The starting design is a helical minibinder of 93 residues, set against a uracil DNA glycosylase superfamily protein from Gammaproteobacteria. All structures and binding outcomes here are computed, not measured.

Target: MKTLPISAAGFGDTTAGIRVYIANRPPMAEYADLVTMQPLHSGETELINRACGNGWRKVFNVYAKLLFALDTKQFAFTQHAGSWQQYRDQYLLQAGSNTALMFSMPELQPAKGAVHIIAGRTHAKALLEAGLPAQLSWLNNEFAVDKHNRLLVCPYFDYRQLNNEKLAFLARLIGALDEAQ

Starting binder: LSADRILTFEEFAELVHLDDAAGGLAMLARKHYPDSEIAQLLKPFSLDELVEEGFGEKLMAATGLSREEVIEIAYSLYREFPEEFVKSFANDQ

Predicted structure:
């Protein structure tokens, strides 16, 4: 069973500025052997939802809401969308979105400036055991930071685990990665 | 929450958050019992609203049901359609 391929595998842009890492891909035949980055097409998040259940809708909803919570003076992800729902449907994880949802090991290259977000303490622990060269500082039981590597750990992308208050906190942590302190 | 076995009511009530119980109630009642009073009252809610924080309180306000009644009705629907409930409201990541 290979859940951590050697090269980057996931949805979205190869050079995404924000990359979210989760343990499991949607259980669909077309994604079973994905070993590269594959941008989604318009409507594909809805197809994943219908095929795999509302758990995936929760992931995409939380992701879009996170991007809408970011400071627009610092991040331009949502500049062309009037709502997080429109962003989810028309931009999220598609070509040119600058977003990614990853099923592979983070490649930590601080000079490239990408933000890495591991969604779930359990997944973060598994990645560390698999050799992820991160030095996480835990803020509480759910959130961690490795500022040098621009890496964050947060709860899984589900409204019960990453509720609106915690999502706002995550957005502030992301914004703070560029602060001198 | 797992599809591998059916929870008892006591297990369900302890393990399933009100928001998930309400979301499952709304989804299953509207799909399988669309003419029911509950389904009619819940018709205005979008699918996005069913899977958001705070939906339990919104469902209670729209229906007049107590927290306990929401859990009881959700459990009844879970027992009847366990795979559908788990597929949409069981994520153990």
């Amino acid at each position: 069973m290979k859940t951590l391929p050697i090269s980057a595998a996931g949805f979205g842009d190869t050079t995404a500025g924000i990359r979210v890492y989760i343990a499991n891909r949607p259980p669909m035949a077309e994604y079973a052997d994905l070993v590269t980055m594959q941008p989604l097409h318009s409507g594909e998040t809805e197809l994943i939802n219908r095929a795999c259940g509302n758990g995936w809708r929760k992931v995409f909803n939380v992701y879009a809401k996170l991007l809408f919570a970011l400071d627009t003076k610092q991040f331009a992800f949502t500049q062309h969308a009037g709502s997080w729902q429109q962003y989810r449907d028309q931009y999220l994880l598609q070509a040119g979105s600058n977003t990614a949802l990853m099923f592979s090991m983070p490649e930590l290259q601080p000079a490239k400036g990408a933000v890495h977000i591991i969604a779930g303490r359990t997944h973060a622990k598994a990645l560390l055991e698999a050799g992820l060269p991160a030095q996480l500082s835990w803020l509480n039981n759910e959130f961690a930071v490795d500022k040098h590597n621009r890496l964050l750990v947060c709860p899984y992308f589900d409204y019960r685990q990453l509720n609106n208050e915690k999502l706002a906190f995550l957005a502030r942590l992301i914004g703070a990665l560029d602060e001198a302190q | 929450l797992s599809a591998d076995r059916i929870l008892t009511f006591e297990e369900f009530a302890e393990l399933v958050h009100l928001d998930d119980a309400a979301g499952g109630l709304a989804m299953l009642a509207r799909k399988h019992y669309p003419d029911s009073e509950i389904a009619q009252l819940l018709k205005p809610f979008s699918l996005d609203e069913l899977v958001e924080e705070g939906f339990g309180e919104k469902l209670m306000a729209a229906t007049g049901l107590s927290r306990e009644e929401v859990i009881e009705i959700a459990y009844s629907l879970y027992r009847e359609f366990p795979e559908e409930f788990v597929k949409s409201f069981a994520n153990d990541q």

The binder presents acidic side chains to a basic surface. From helix 4, Asp48 pairs with target Arg57 and Arg88, while Leu47 and Val51 rest against Arg57. In the next loop, Glu52 pairs with target Lys65 and Glu53 hydrogen-bonds to target Asn164. Binder His17, Asp19 and Asp20 gather around target Tyr159 and Arg160. Helix 7 passes target Asn54, and the tail beyond it lies on target Tyr156. Each design is built from, and compared with, the best so far, called the reference.

## Design 1: position 91

For asparagine 91 to methionine, the predicted verdict is neutral. Methionine keeps the contact with target Tyr156 and also reaches Gly55, but the extra touch brings no evident benefit. The starting design remains the reference.

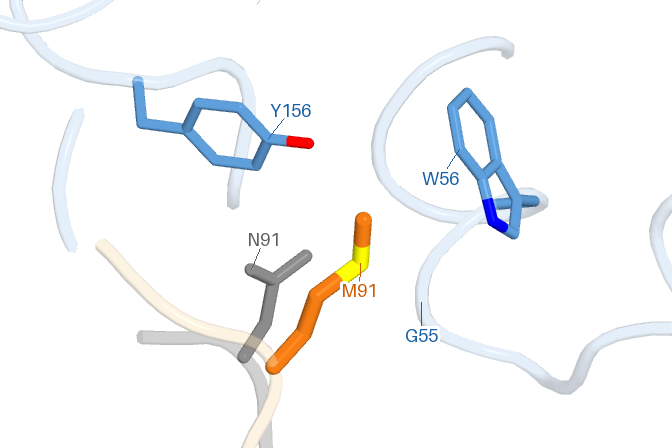
Asparagine 91 to methionine, with the old side chain gray, the new one orange, and target Gly55, Trp56 and Tyr156 blue. Only one of the repeated predictions is pictured each time, with dashes for its possible hydrogen bonds; the text counts only contacts that most of the models share.

## Design 2: position 48

What aspartate 48 to glutamate does is sharply reduce predicted binding. Besides its two salt bridges, the aspartate hydrogen-bonds to target Asn61 and lies against Trp84. With glutamate, the binder cannot be placed reliably. The charge is unchanged, so the extra methylene probably spoils a close fit. Asp48 stays.

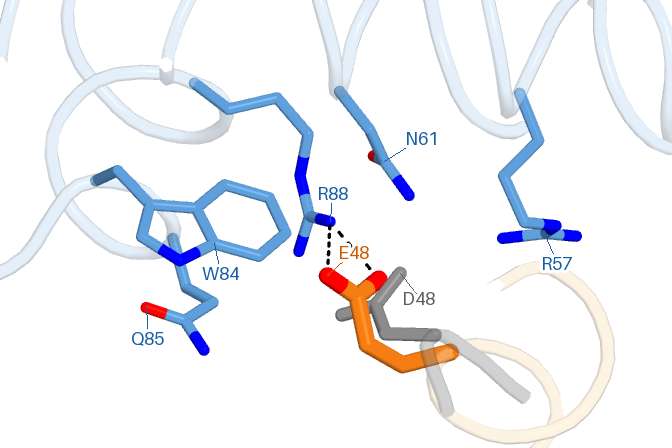
Aspartate 48 to glutamate, with target Arg57, Asn61, Trp84 and Arg88.

## Design 3: position 48

In the aspartate 48 to tyrosine variant, modelled recognition of the target is poorer. Tyrosine leans on target Arg57 and Arg88 and hydrogen-bonds to Asn49 and, through backbone, Asn61, but it cannot replace the salt bridges. Binder Asp20 and Glu52 also lose their bridges to target Lys58 and Lys65, suggesting a wider shift. The substitution is dropped.

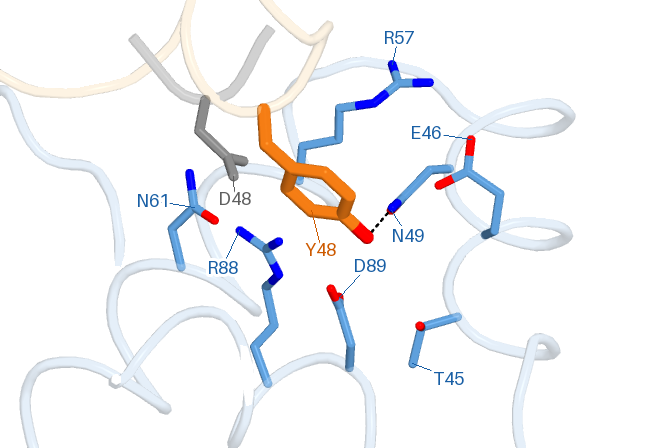
Aspartate 48 to tyrosine, with target Asn49, Arg57, Asn61 and Arg88.

## Design 4: position 20

Changing aspartate 20 to glutamate is expected to make binding tighter. The aspartate forms salt bridges with target Lys58 and Arg160 and a hydrogen bond to Tyr159, whereas the glutamate in this model simply rests against Arg160. The contacts do not explain the gain. This design becomes the reference.

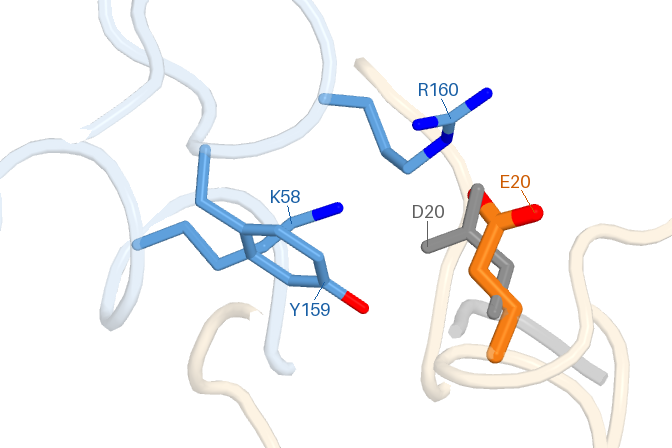
Aspartate 20 to glutamate, with target Lys58, Tyr159 and Arg160.

## Design 5: positions 47 and 92

The computed outcome for leucine 47 to tyrosine with aspartate 92 to leucine is a large loss. In the reference, Leu47 lies on target Arg57, and Asp92 hydrogen-bonds to target Trp56 and, through backbone, Asn24. The variant has no dependable placement. Added bulk at 47 or lost polarity at 92 could be responsible, and neither substitution is kept.

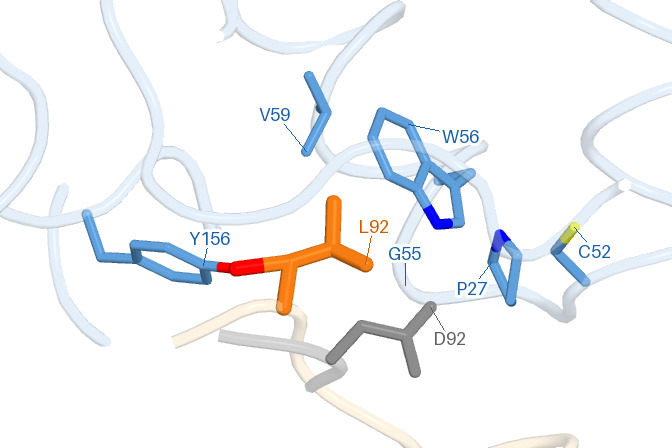
Aspartate 92 to leucine, with target Gly55, Trp56 and Tyr156.

## Design 6: position 90

Alanine 90 to serine gets a neutral verdict in the prediction. Both residues only graze target Gly55, so the new hydroxyl seems to find no partner there. The reference stands.

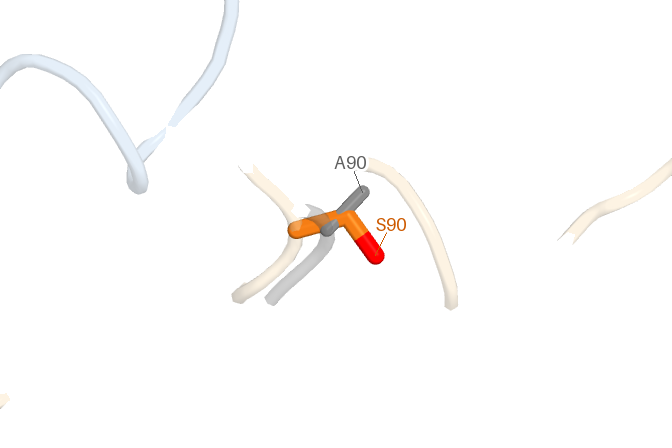
Alanine 90 to serine, with no target residue close enough to draw.

## Design 7: positions 47 and 91

Together, leucine 47 to isoleucine and asparagine 91 to aspartate reduce predicted binding. Isoleucine still touches target Arg57, but binder Asp48 loses its salt bridge to that arginine. The new Asp91 stays on target Tyr156 and gains a hydrogen bond to Gln161, while bringing its negative charge close to target Asp158. Either the repulsion or the lost bridge could matter, and both substitutions are set aside.

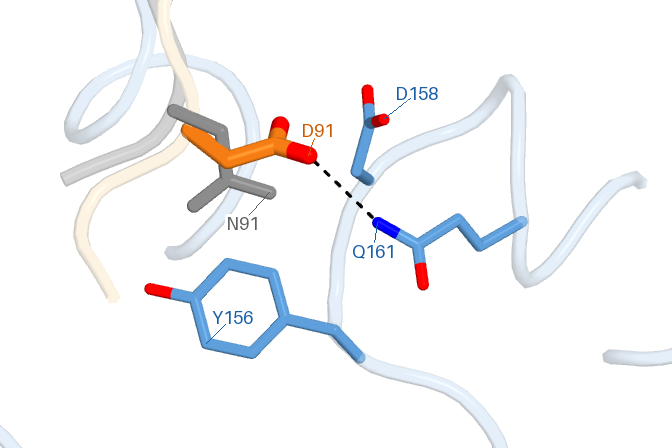
Asparagine 91 to aspartate, with target Tyr156, Asp158 and Gln161.

## Design 8: position 89

In the phenylalanine 89 to tyrosine variant, predicted recognition is about the same. Phenylalanine brushes target Lys58, and tyrosine makes a backbone hydrogen bond to it. Such a bond should not need the added hydroxyl. Phe89 is retained.

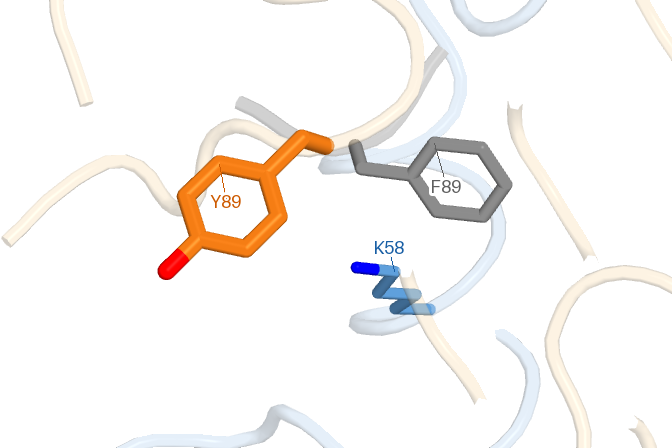
Phenylalanine 89 to tyrosine, with target Lys58.

## Design 9: position 51

Changing valine 51 to aspartate is expected to make binding far weaker. Valine nestles against target Asn54 and Lys58, and with aspartate no convincing complex emerges. An acid might look attractive among these basic residues, but this spot probably needs a nonpolar surface, and burying a carboxylate costs it its water. The reference is unchanged.

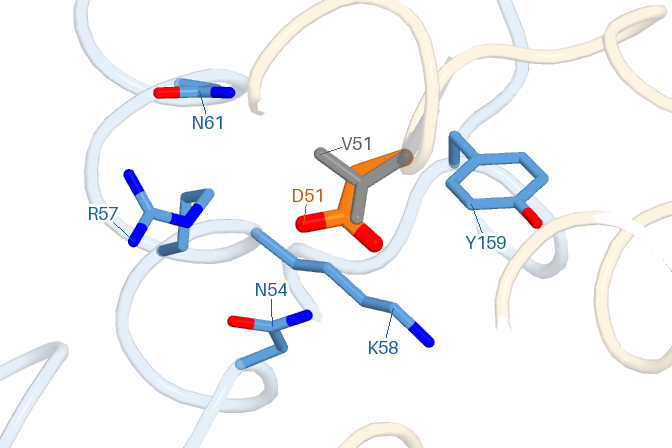
Valine 51 to aspartate, with target Asn54, Arg57 and Lys58.

## Design 10: position 48

Against the reference, the computed outcome for aspartate 48 to asparagine is a large loss. Asparagine has nearly the same shape but no charge to offer target Arg57 and Arg88, and the binder's position becomes uncertain. Taken with glutamate and tyrosine, this suggests that the site needs both a negative charge and a short reach. Asp48 stays.

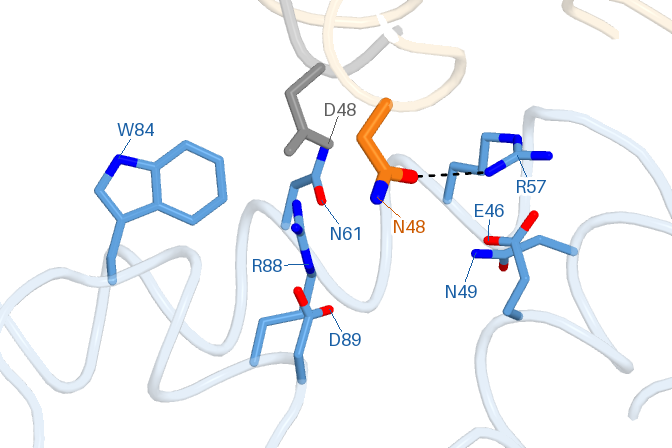
Aspartate 48 to asparagine, with target Arg57, Asn61, Trp84 and Arg88.

## Design 11: position 92

For aspartate 92 to asparagine, the predicted verdict is a gain. Asparagine preserves the contacts with target Asn24 and Trp56, and now also sits against Gly55 and hydrogen-bonds to its backbone. An amide can donate a hydrogen bond where a carboxylate cannot, which may explain the difference. Next door, binder Gln93 gains hydrogen bonds to target Asn24 and Gln161. Asn92 joins Glu20 in the reference.

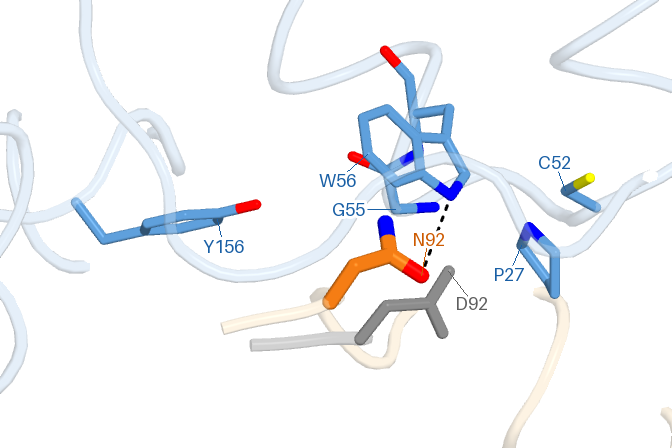
Aspartate 92 to asparagine, with target Gly55, Trp56 and Tyr156.

## Design 12: position 47

Leucine 47 to alanine essentially leaves predicted binding as it was. Alanine still touches target Arg57, although binder Lys87 loses a backbone hydrogen bond with target Asn54. The larger leucine side chain apparently contributes little, but it remains in the reference.

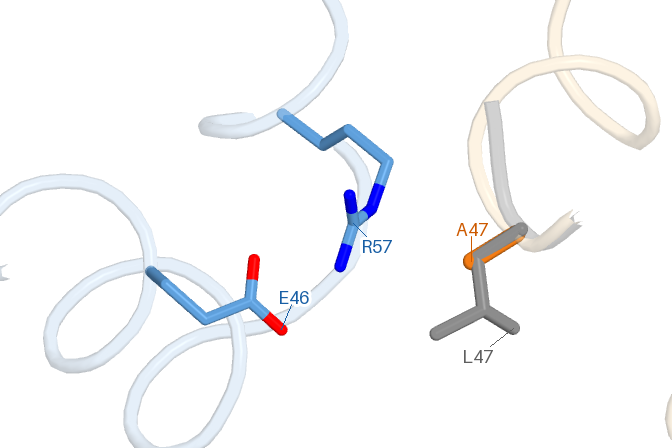
Leucine 47 to alanine, with target Glu46 and Arg57.

## Design 13: position 53

In the glutamate 53 to glycine variant, modelled recognition is poorer. Glutamate hydrogen-bonds to both the side chain and the backbone of target Asn164, while glycine merely skims Tyr159. Binder Asp48 also loses its bridge to target Arg57. Removing the anchor, and perhaps loosening the loop, plausibly unsettles the adjoining helix. Glu53 is kept.

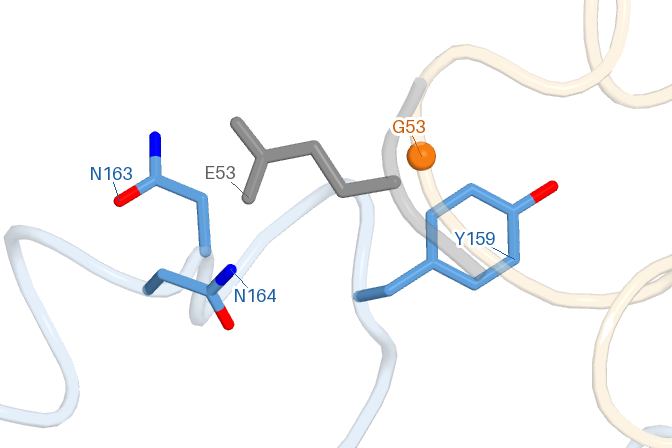
Glutamate 53 to glycine, with target Tyr159, Asn163 and Asn164.

## Design 14: positions 51 and 88

Combining valine 51 to leucine with serine 88 to alanine is expected to tighten binding. Leucine keeps valine's contacts with target Asn54 and Arg57 but not Lys58, and alanine keeps serine's backbone hydrogen bond to Asn54. Binder Asp19 comes off target Tyr159, and binder Lys87 loses its backbone bond to Asn54. A better nonpolar fit is possible, but the contacts do not show it, and neither substitution can be credited alone. Both enter the reference.

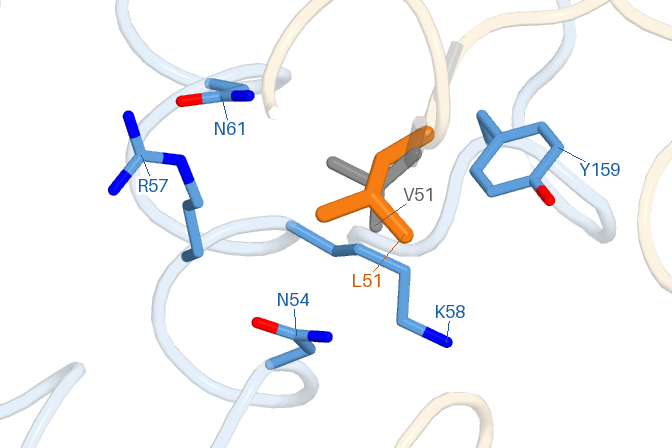
Valine 51 to leucine, with target Asn54, Arg57 and Lys58.

## Design 15: position 70

The computed outcome for valine 70 to leucine is a large loss against the reference. This valine, in helix 6, makes no consistent contact with the target, yet the variant cannot be positioned with any certainty. Interface contacts offer no explanation, though the larger side chain may disturb the binder's own packing. Val70 stays.

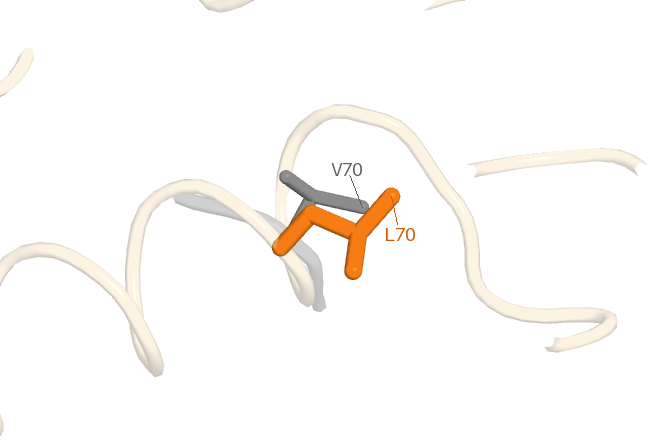
Valine 70 to leucine, laid onto the earlier design's pose, with no target residue close enough to draw.

## Design 16: positions 92 and 93

For asparagine 92 to valine with glutamine 93 to tyrosine, the predicted verdict is a loss. Valine still rests on target Gly55 and Trp56 but gives up the hydrogen bonds to them. Tyrosine trades glutamine's bonds to target Asn24 and Gln161 for backbone partners at Thr122 and His123. Binder Ala88, Phe89 and Asn91 also lose hydrogen bonds to the target. The tail's new contacts seem not to repay its lost polar network, though the blame cannot be divided. Neither substitution is kept.

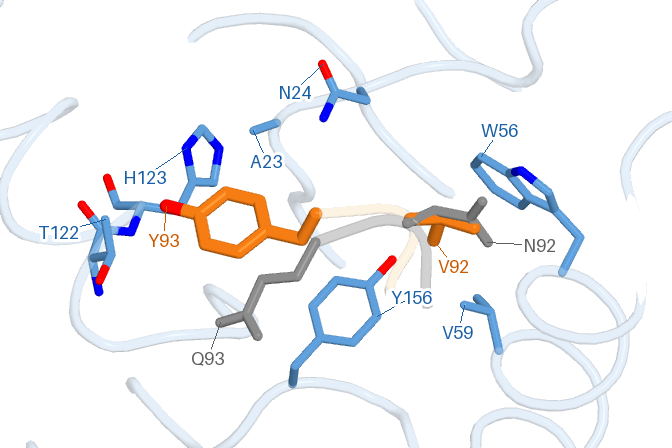
Asparagine 92 to valine and glutamine 93 to tyrosine, with target Asn24, Trp56, Thr122, His123 and Tyr156.

## Design 17: position 50

What leucine 50 to phenylalanine does is greatly reduce predicted binding. Leucine only just reaches target Tyr159, and phenylalanine makes no persistent contact, which is too small a change to explain the result. The ring may instead disturb how helix 4 sits within the binder. Leu50 remains.

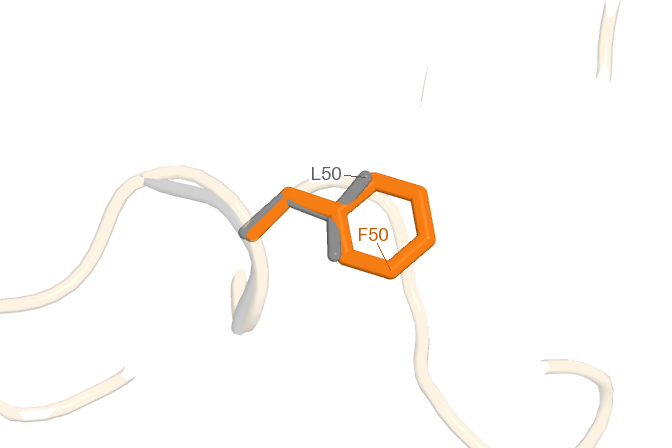
Leucine 50 to phenylalanine, with no target residue close enough to draw.

## Design 18: position 88

In the alanine 88 to glutamate variant, modelled recognition is essentially unchanged. A side-chain hydrogen bond to target Asn54 replaces the backbone one. Binder Leu51 gains contact with target Lys58, while binder Glu53 lies less closely on target Asn164. These exchanges appear to balance, and the reference keeps Ala88.

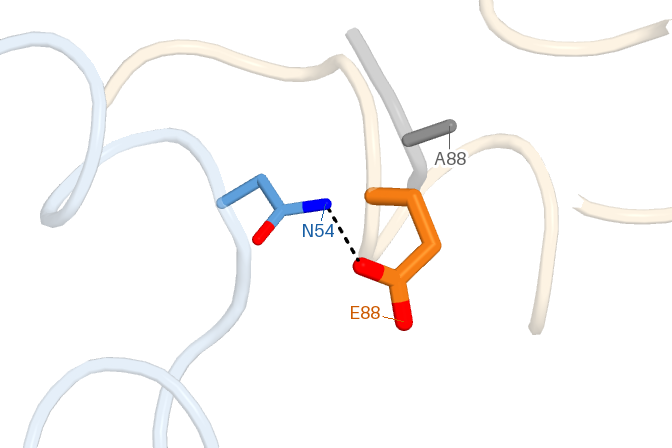
Alanine 88 to glutamate, with target Asn54.

## What the target wants

The best binder is design 14, which carries aspartate 20 to glutamate, valine 51 to leucine, serine 88 to alanine and aspartate 92 to asparagine. Its predicted binding is far better than that of the start, and its interface is modelled with confidence.

Final binder: LSADRILTFEEFAELVHLDEAAGGLAMLARKHYPDSEIAQLLKPFSLDELLEEGFGEKLMAATGLSREEVIEIAYSLYREFPEEFVKAFANNQ

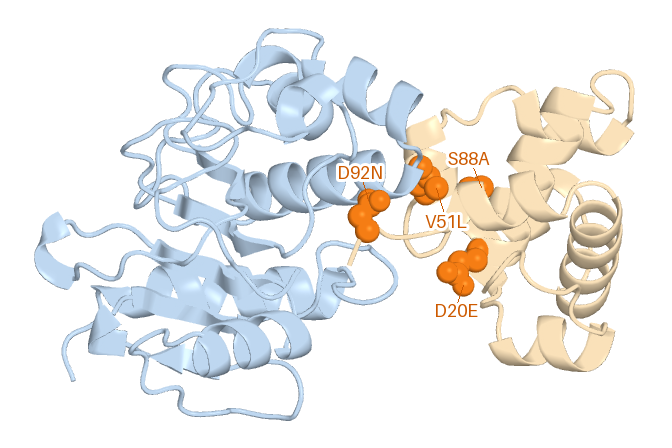
The whole final complex, with the target pale blue, the binder pale orange and the side chains that differ from the start as orange spheres.

The predictions favor a binder anchored by aspartate at 48, paired with target Arg57 and Arg88. Glutamates support it: Glu52 at target Lys65, Glu53 at target Asn164, and Glu20, which forms a salt bridge with target Arg160 in the final model. At 51 they favor a nonpolar side chain against target Asn54 and Arg57, with leucine doing best when accompanied by alanine at 88. In the tail they favor hydrogen-bonding amides, particularly asparagine at 92 against target Gly55 and Trp56.

There is some predicted freedom for alanine at 47, glutamate at 88, tyrosine at 89, serine at 90 and methionine at 91. The predictions argue against lengthening or neutralizing Asp48, placing an acid at 51 or removing the side chain at 53. Less certainly, because these were only tried in pairs, they disfavor a nonpolar residue at 92 and an acid at 91 beside target Asp158. They also favor leaving binder Leu50 and Val70 at their present size, even though neither has much contact with the target.